Changes at a helical binder's interface with a carrier protein

The binder covers one face of a small helical carrier protein from Amycolatopsis: two stretches of helix and the short loop between them. This face mixes greasy side chains with charged ones. Everything reported here about structure and binding is computed, and nothing has been measured.

Target sequence: MADPGTYVDEIRRIISFALELPPERLADTTPFDDLGMTSRQRIQLLARVEVNYGVSVDLDELDRLVDIRGVAEVISEAVAAQRAGG

Starting binder sequence: MSLKKLIKLLIAKGKDGKLYERLKQIYEYLEKRLEKGNMTEEEFDELFDDYVKVMIELMEELKKKKKKQ

Structure prediction before any mutation:
């Protein structure tokens, strides 16, 4: 399994851009609800990470996308699965 | 923009069968939330339109990068 920490910094930058917040406000485990992330911003985040990494996130995993660490974990799992199966 | 119009546009832009299937999955996911009362019709339209808009923009950016490589 790819290390989720590999993706954390890049995902933080994507979210910093999407929310217009400095990365200093975006600790790995700060819940997106505490940042005031709207449903529109969440769907945009989903689209951005899927295109950026070339993966499709399993819709059953959407409840894990609640902080940067959760996104990194889901993405690392999706990337590893894609690379393993081709 | 309506779902059918967006789907026609994406199909017209080329061989995007995987993108079309993904958009349908997202549409069905949001439709379930609408049926459960977890969102309004306005919110549904906004969320789906935003997802499609972002996907199109990012795919266009990827095409530019691949052409330069």
């Amino acid at each position: 399994m790819a290390d989720p920490g590999t993706y954390v910094d890049e995902i933080r930058r994507i979210i910093s851009f999407a929310l217009e917040l400095p990365p200093e406000r975006l600790a790995d485990t700060t819940p997106f609800d505490d940042l005031g992330m709207t449903s529109r911003q969440r769907i945009q985040l989903l689209a951005r990470v899927e295109v950026n990494y070339g993966v499709s996130v399993d819709l059953d995993e959407l409840d894990r996308l609640v902080d940067i660490r959760g996104v990194a974990e889901v993405i690392s799992e999706a990337v590893a699965a894609q690379r393993a199966g081709g | 923009m309506s779902l059918k119009k967006l789907i026609k546009l994406l199909i017209a832009k080329g061989k995007d069968g995987k993108l079309y299937e993904r958009l349908k999955q997202i549409y069905e996911y949001l439709e379930k939330r609408l049926e459960k009362g977890n969102m309004t019709e306005e919110e549904f339209d906004e969320l789906f339109d935003d997802y499609v808009k972002v996907m199109i923009e990012l795919m266009e950016e990827l095409k530019k990068k691949k052409k330069k490589q």

On the target, the first helical stretch offers Ser39, Arg40, Ile43, Gln44, Leu46, Ala47, Arg48, Glu50 and Val51. The loop adds Ser56 and Val57, and the next helix adds Leu59 and Leu62. The binder meets them with its second and third helices. In the starting model, binder Arg22 forms a salt bridge with target Glu50, and its side chain hydrogen-bonds to the target backbone at Val57. Binder Tyr29 lies against Leu59 and Leu62. On the third helix, Leu47 touches Ser39 and Arg40, Asp50 pairs with Arg40, and Tyr51 sits among Ile43, Leu46 and Ala47 while hydrogen-bonding to Glu50. Val54, Met55, Leu58 and Leu62 continue the greasy contact toward Val51. This design is the first parent sequence, and a mutant replaces it only when predicted to bind more strongly.

1. The first mutant carries E46G+Y51L, and it is predicted to weaken binding greatly. In the parent sequence, Glu46 only grazes target Arg40, whereas Tyr51 touches Ile43, Leu46 and Ala47 and hydrogen-bonds to Glu50. The mutant has no reliably modelled interface to compare. Leucine cannot make the tyrosine's hydrogen bond, which may contribute, but the two changes are not separated. The parent sequence stays.

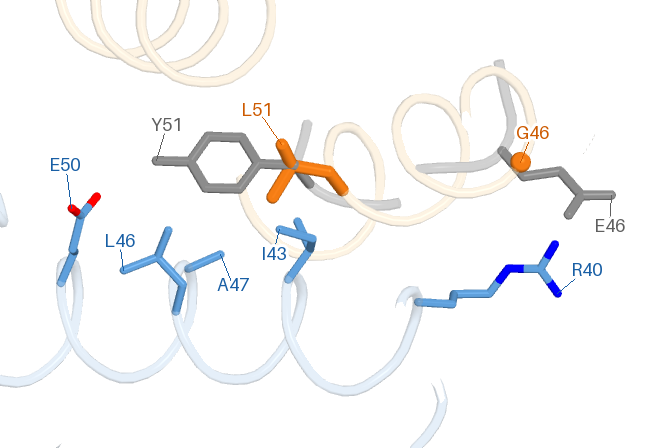
Close-up of Y51L and E46G with target residues Arg40, Ile43, Leu46, Ala47 and Glu50; old side chains are gray, new ones orange and target residues blue. Dashes in these pictures mark polar contacts in a single prediction; some don't hold up in repeat predictions, and the text doesn't count them.

2. Q25A+L47N is predicted to weaken binding. Gln25, on the second helix, makes only marginal contact with target Leu59, while Leu47 rests on Ser39 and Arg40. The model gives no trustworthy placement for the new side chains. Asparagine is more polar than leucine and probably suits this contact less well, though Q25A may also matter. Neither change is kept.

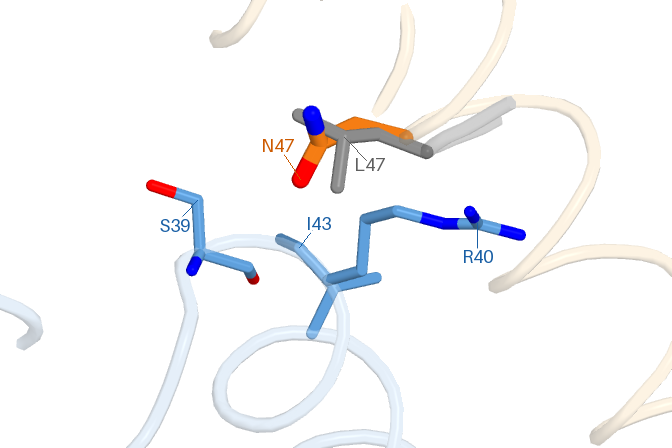
Close-up of L47N with target residues Ser39, Arg40 and Ile43.

3. With L47F+D50S+Y51W, three neighbors on the third helix change together; binding is predicted to weaken greatly. The parent sequence has Leu47 on Ser39 and Arg40, Asp50 in a salt bridge with Arg40, and Tyr51 in its greasy pocket with a hydrogen bond to Glu50. No dependable mutant complex emerges. Serine has no charge to offer Arg40, a likely part of the loss, but the changes cannot be ranked. The parent sequence is unchanged.

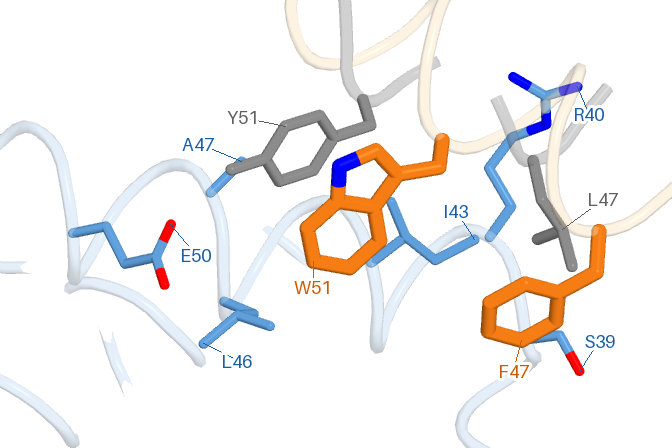
Close-up of Y51W and L47F with target residues Ser39, Arg40, Ile43, Leu46, Ala47 and Glu50.

4. The next mutant is R22T+E43L. Its binding is predicted to weaken greatly. Arg22 pairs with Glu50, hydrogen-bonds to the backbone of Val57 and lies on Leu59, whereas Glu43 has no lasting contact with the target. The mutant's interface cannot be read with confidence. Threonine is short and uncharged, so losing the pairing with Glu50 is a plausible cause, with E43L an untested partner. Both changes are dropped.

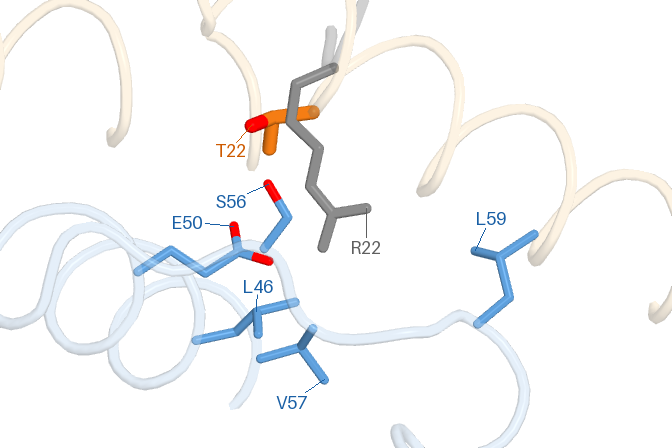
Close-up of R22T with target residues Leu46, Glu50, Ser56, Val57 and Leu59.

5. M55Y, a single change in the middle of the third helix, is predicted to strengthen binding. Met55 touches target Ala47 and Val51, and Tyr55 touches the same two residues. Nearby, binder Met59 gains contact with Val51. The larger aromatic side chain may fill this greasy patch better. M55Y is carried forward into the new parent sequence.

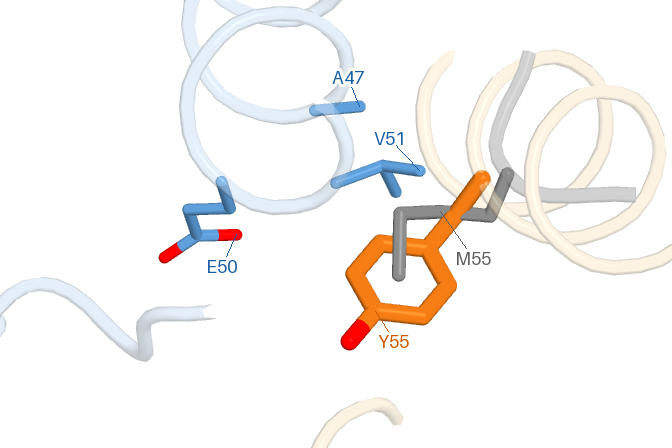
Close-up of M55Y with target residues Ala47, Glu50 and Val51.

6. R22M, again a lone change, is predicted to weaken binding greatly. In the current parent sequence, Arg22 pairs with Glu50, touches Ser56 and hydrogen-bonds to the backbone of Val57. The model does not commit to a mutant interface. Methionine is long but uncharged, so it cannot replace the salt bridge, which probably explains much of the loss. Arg22 remains.

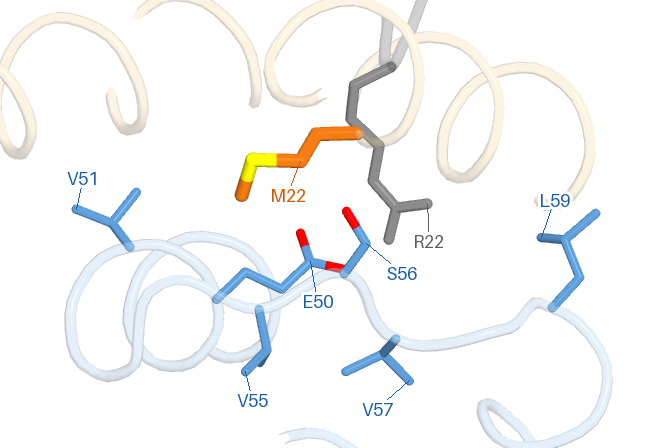
Close-up of R22M with target residues Glu50, Val51, Val55, Ser56, Val57 and Leu59.

7. R22H+Y29F+E46F+D50E alters both binder helices at once, and the prediction is greatly weakened binding. Before the changes, Arg22 holds Glu50 and the Val57 backbone, Tyr29 touches Leu62, Glu46 brushes Arg40, and Asp50 both pairs with Arg40 and hydrogen-bonds to Gln44. Afterward, no contact can be assigned reliably. Histidine is shorter than arginine and often uncharged, a possible reason, but four changes share the result. None is adopted.

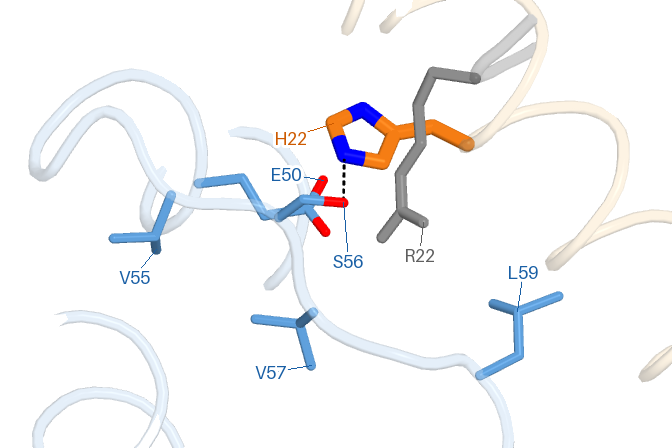
Close-up of R22H with target residues Glu50, Val55, Ser56, Val57 and Leu59.

8. Y29K+Y51L+L62M is also predicted to weaken binding greatly. The residues replaced are Tyr29, which touches Leu62 of the target; Tyr51, with its greasy contacts and hydrogen bond to Glu50; and the binder's own Leu62, which touches Val51. The modelled complex is too uncertain to show what takes their place. Lysine puts a charge beside a greasy leucine, which may hurt, but the blame cannot be divided. The parent sequence stands.

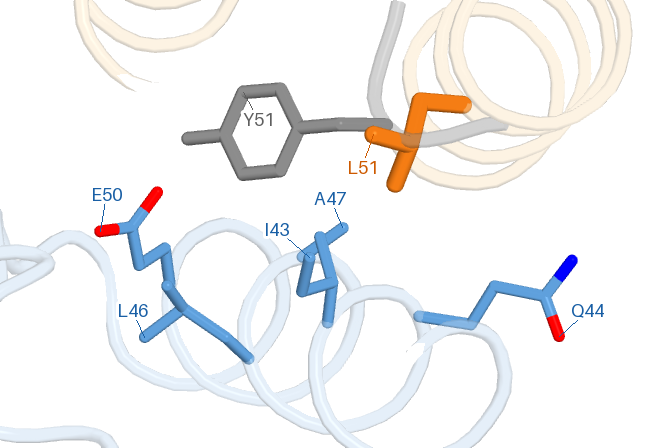
Close-up of Y51L with target residues Ile43, Gln44, Leu46, Ala47 and Glu50.

9. In I11R+K32R+L58M, only the last change lies at the interface. The mutant is predicted to strengthen binding. Leu58 touches target Arg48 and Val51, and Met58 does the same. Residues 11 and 32 have no steady target contact before or after. The contacts therefore do not explain the gain or show which change matters. All three join the parent sequence.

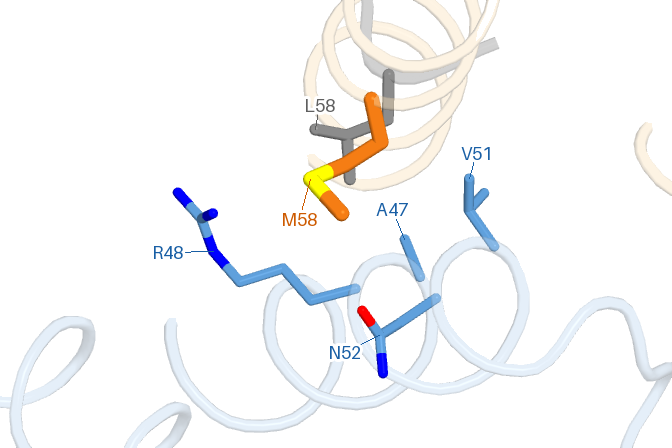
Close-up of L58M with target residues Ala47, Arg48, Val51 and Asn52.

10. R22E+D50Q changes charge at two salt bridges, and binding is predicted to weaken greatly. Arg22 pairs with Glu50 and touches Ser56 and Leu59, while Asp50 pairs with Arg40 and hydrogen-bonds to Gln44. No mutant contacts can be stated with confidence. Glutamate at position 22 would set like charges against each other at Glu50, a likely source of trouble, although D50Q also removes a charge. Neither change is retained.

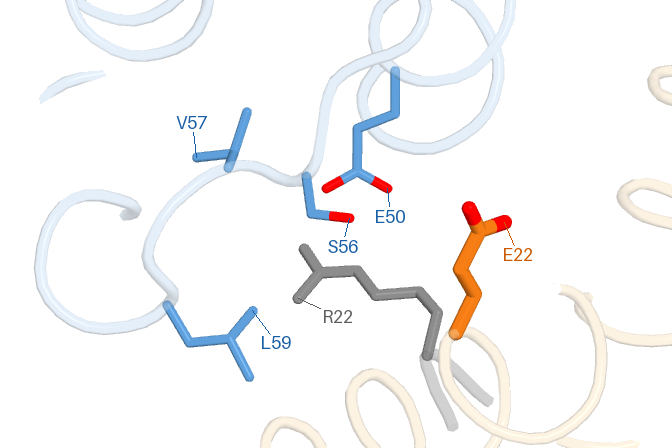
Close-up of R22E, laid onto the earlier design's pose, with target residues Glu50, Ser56, Val57 and Leu59.

11. K15L+K53N+M58D+L62K is predicted to strengthen binding. Asp58 keeps the contacts with Arg48 and Val51 and adds a salt bridge with Arg48. Lys62 trades greasy contact with Val51 for a side-chain hydrogen bond to that residue's backbone. Binder Leu30 gains contact with Ile43, while Asp50 loses its hydrogen bond to Gln44; residues 15 and 53 stay clear of the target. The new charge pairing probably helps, but the changes arrive together. All four carry forward.

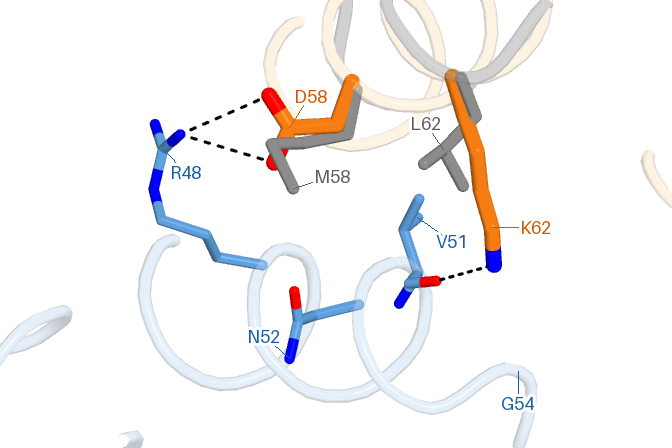
Close-up of M58D and L62K with target residues Arg48, Val51, Asn52 and Gly54.

12. D58Y tests that position alone. It is predicted to weaken binding greatly. Tyr58 still touches Arg48 and Val51 and hydrogen-bonds to Arg48, but the salt bridge is gone. Elsewhere, Arg22 gains contact with Leu59, while Leu30 loses Ile43, Leu47 loses Ser39, and Asp50 no longer rests on Gln44. Tyrosine is bulky and lacks aspartate's negative charge, which probably underlies the loss. Asp58 stays.

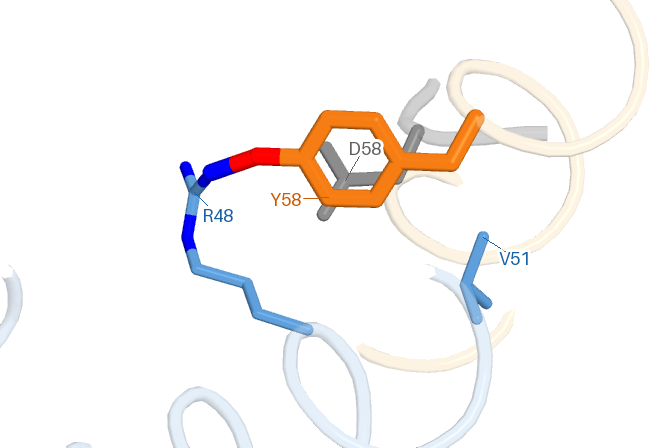
Close-up of D58Y with target residues Arg48 and Val51.

13. Y29W+Y51F+D58G+K62Y is predicted to weaken binding greatly. Trp29 keeps contact with Leu59 and Leu62. Phe51 holds Ile43 and Leu46 but loses Ala47 and the hydrogen bond to Glu50. Gly58 barely reaches Val51, and Tyr62 has no steady contact. Tyr55 gains a hydrogen bond to Glu50, but Leu30 and Met59 lose their contacts with Ile43 and Val51. The lost polar and charged partners offer a reasonable explanation, without isolating one change. The parent sequence remains.

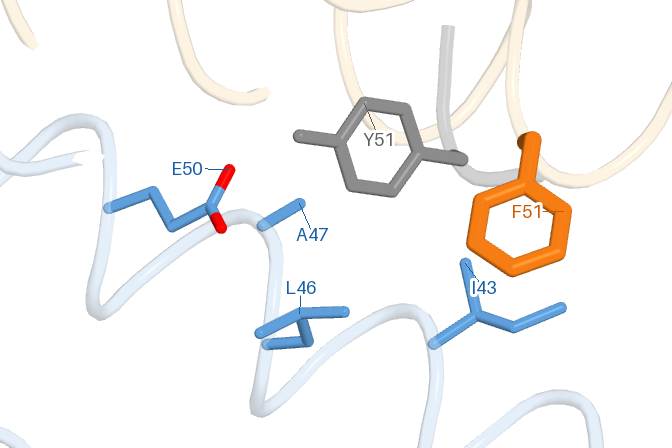
Close-up of Y51F with target residues Ile43, Leu46, Ala47 and Glu50.

14. L19V+L23G alters two second-helix residues that do not touch the target, and it is predicted to strengthen binding. Neither position gains a steady target contact. Nothing at the interface accounts for the improvement, and the separate effects are unknown. Both changes enter the parent sequence.

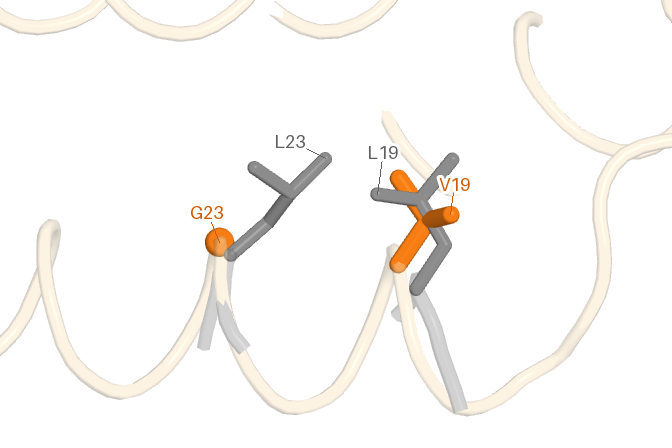
Close-up of L19V and L23G, with no target residue close enough to be drawn.

15. R22Y+E46L+L47A+D50K is predicted to weaken binding greatly. The parent sequence now has Glu46 against Arg40 and Leu47 against Ser39, Arg40 and Ile43, alongside the salt bridges from Arg22 to Glu50 and Asp50 to Arg40. The mutant's own contacts remain unresolved. Lysine at position 50 would face Arg40 with a like charge, a probable contributor among four. All are set aside.

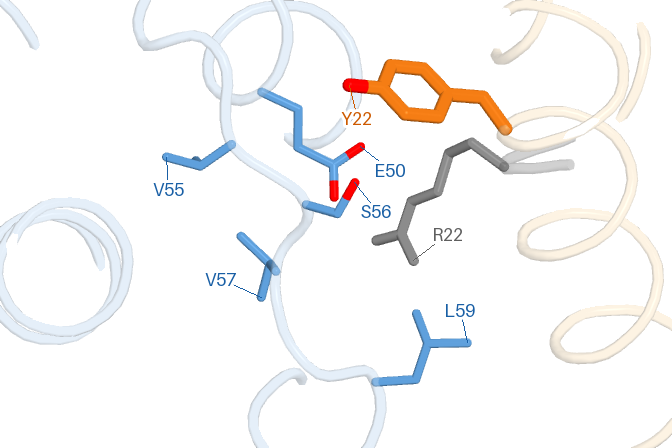
Close-up of R22Y, laid onto the earlier design's pose, with target residues Glu50, Val55, Ser56, Val57 and Leu59.

16. Y29D+E46D is predicted to weaken binding. Asp46 still touches Arg40 and even forms a salt bridge with it. Asp29, however, keeps Leu59 and loses Leu62. A small, charged side chain is a poor match for two leucines, so Y29D may outweigh the new pairing, though the changes are not tested apart. Tyr29 and Glu46 stay.

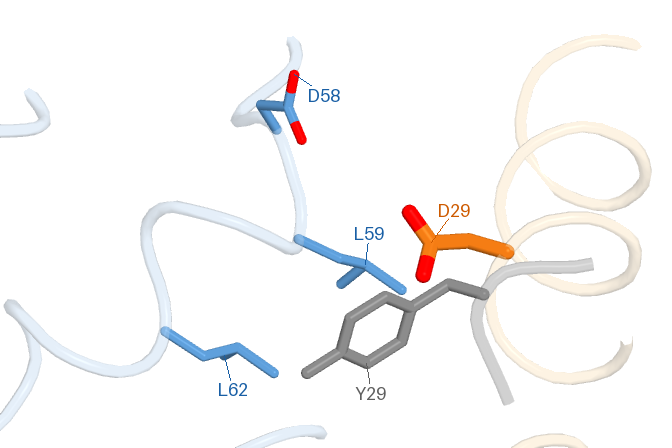
Close-up of Y29D with target residues Asp58, Leu59 and Leu62.

17. R22Y+K62P is predicted to weaken binding greatly. Arg22 again gives up its place beside Glu50, Ser56 and the Val57 backbone, and Lys62 its contact with Val51 and hydrogen bond to that residue's backbone. What replaces them is not confidently predicted. Tyrosine lacks arginine's positive charge, a likely factor, but K62P may add to the damage. The parent sequence is retained.

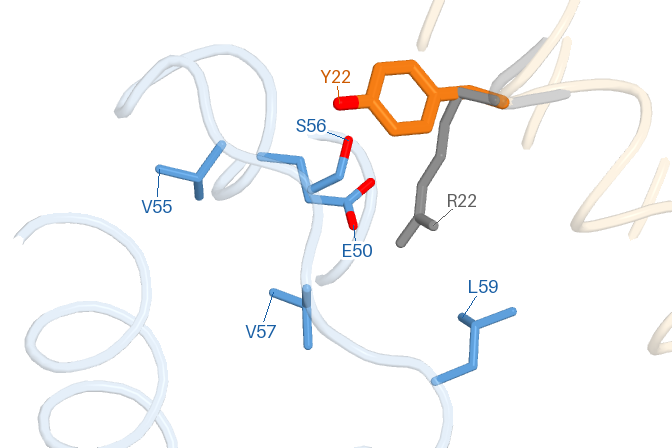
Close-up of R22Y, laid onto the earlier design's pose, with target residues Glu50, Val55, Ser56, Val57 and Leu59.

18. For Q25F+Y29I, the prediction is greatly weakened binding. Gln25 merely skims Leu59, while Tyr29 lies on Leu59 and Leu62. The mutant complex is not defined well enough to trace either new side chain, so the contacts cannot say which change does the harm. Both are rejected.

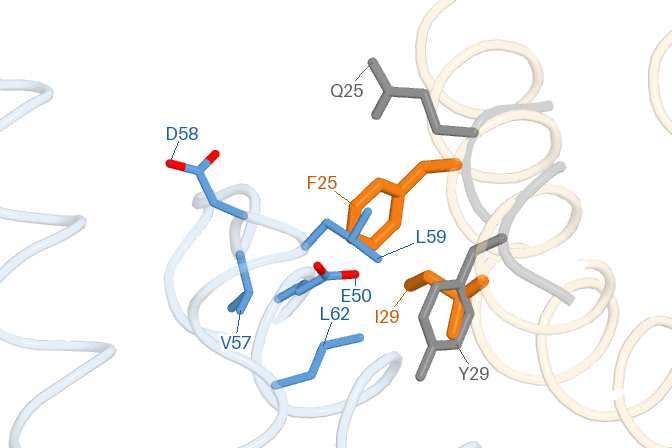
Close-up of Y29I and Q25F with target residues Glu50, Val57, Asp58, Leu59 and Leu62.

19. E46W+L47V+D50N is predicted to weaken binding greatly. Trp46 still touches Arg40. Val47 keeps Ile43 but loses Ser39 and Arg40, and Asn50 exchanges its contacts and salt bridge with Arg40 for a hydrogen bond to Gln44. Asparagine is uncharged, so the lost pairing probably matters, with the shorter valine a possible accomplice. The parent sequence does not change.

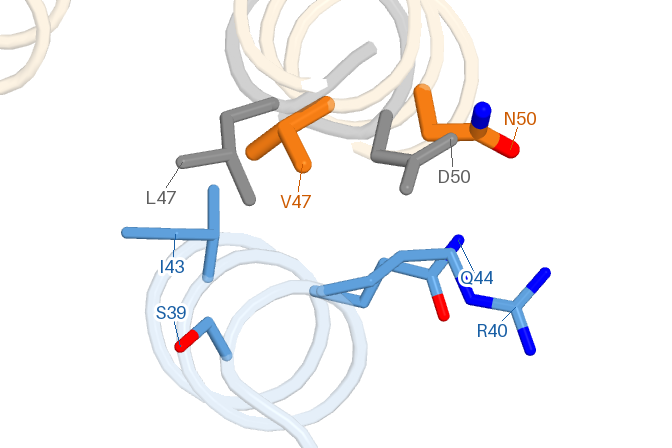
Close-up of D50N and L47V with target residues Ser39, Arg40, Ile43 and Gln44.

The overall best is therefore the mutant from trial 14, which combines I11R, K15L, L19V, L23G, K32R, K53N, M55Y, L58D and L62K. Its binding is predicted to be far stronger than the starting design's.

Final binder sequence: MSLKKLIKLLRAKGLDGKVYERGKQIYEYLERRLEKGNMTEEEFDELFDDYVNVYIEDMEEKKKKKKKQ

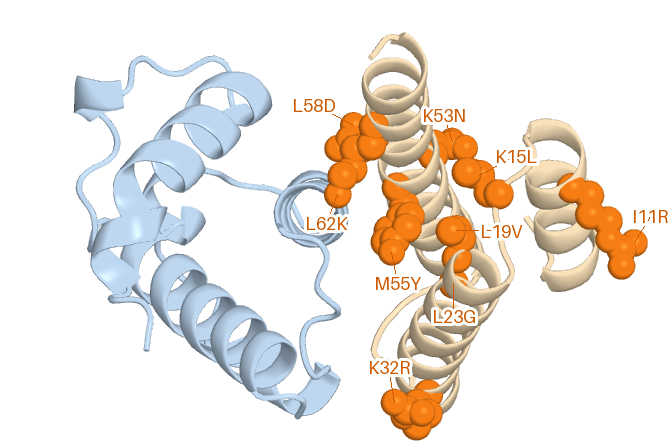
The whole final complex, with the target pale blue, the binder pale orange and the side chains that differ from the start as orange spheres.

What this target wants, according to the predictions, is a binder that matches its charges around a greasy center. The clearest requirement is arginine at position 22, facing Glu50 and the Val57 backbone: methionine alone is predicted to be very costly, and every other replacement there also fares badly, though in company. At position 58, aspartate suits Arg48, and tyrosine alone is a poor substitute. Position 50 also appears to favor aspartate, opposite Arg40; even glutamate appears only in a failed mutant, but no change there is tested alone.

Between these charges, the predictions favor tyrosine at 55, against Ala47 and Val51. They are consistent with keeping tyrosine at 51, which combines greasy contact with a hydrogen bond to Glu50, and at 29, against Leu59 and Leu62. Leucine at 47 likewise looks worth keeping beside Ser39, Arg40 and Ile43. The evidence at 29, 47 and 51 comes only from combined changes. Lysine at 62 can reach the Val51 backbone, but its own share of the gain is unknown.

The main things to avoid are removing or reversing the charge at 22, and trading aspartate for a bulky neutral side chain at 58. Extra contacts are no guarantee: a new salt bridge at 46 accompanies a weaker prediction. Nor is the interface the whole story, since changes at 19 and 23 help without touching the target, for reasons the contacts leave open.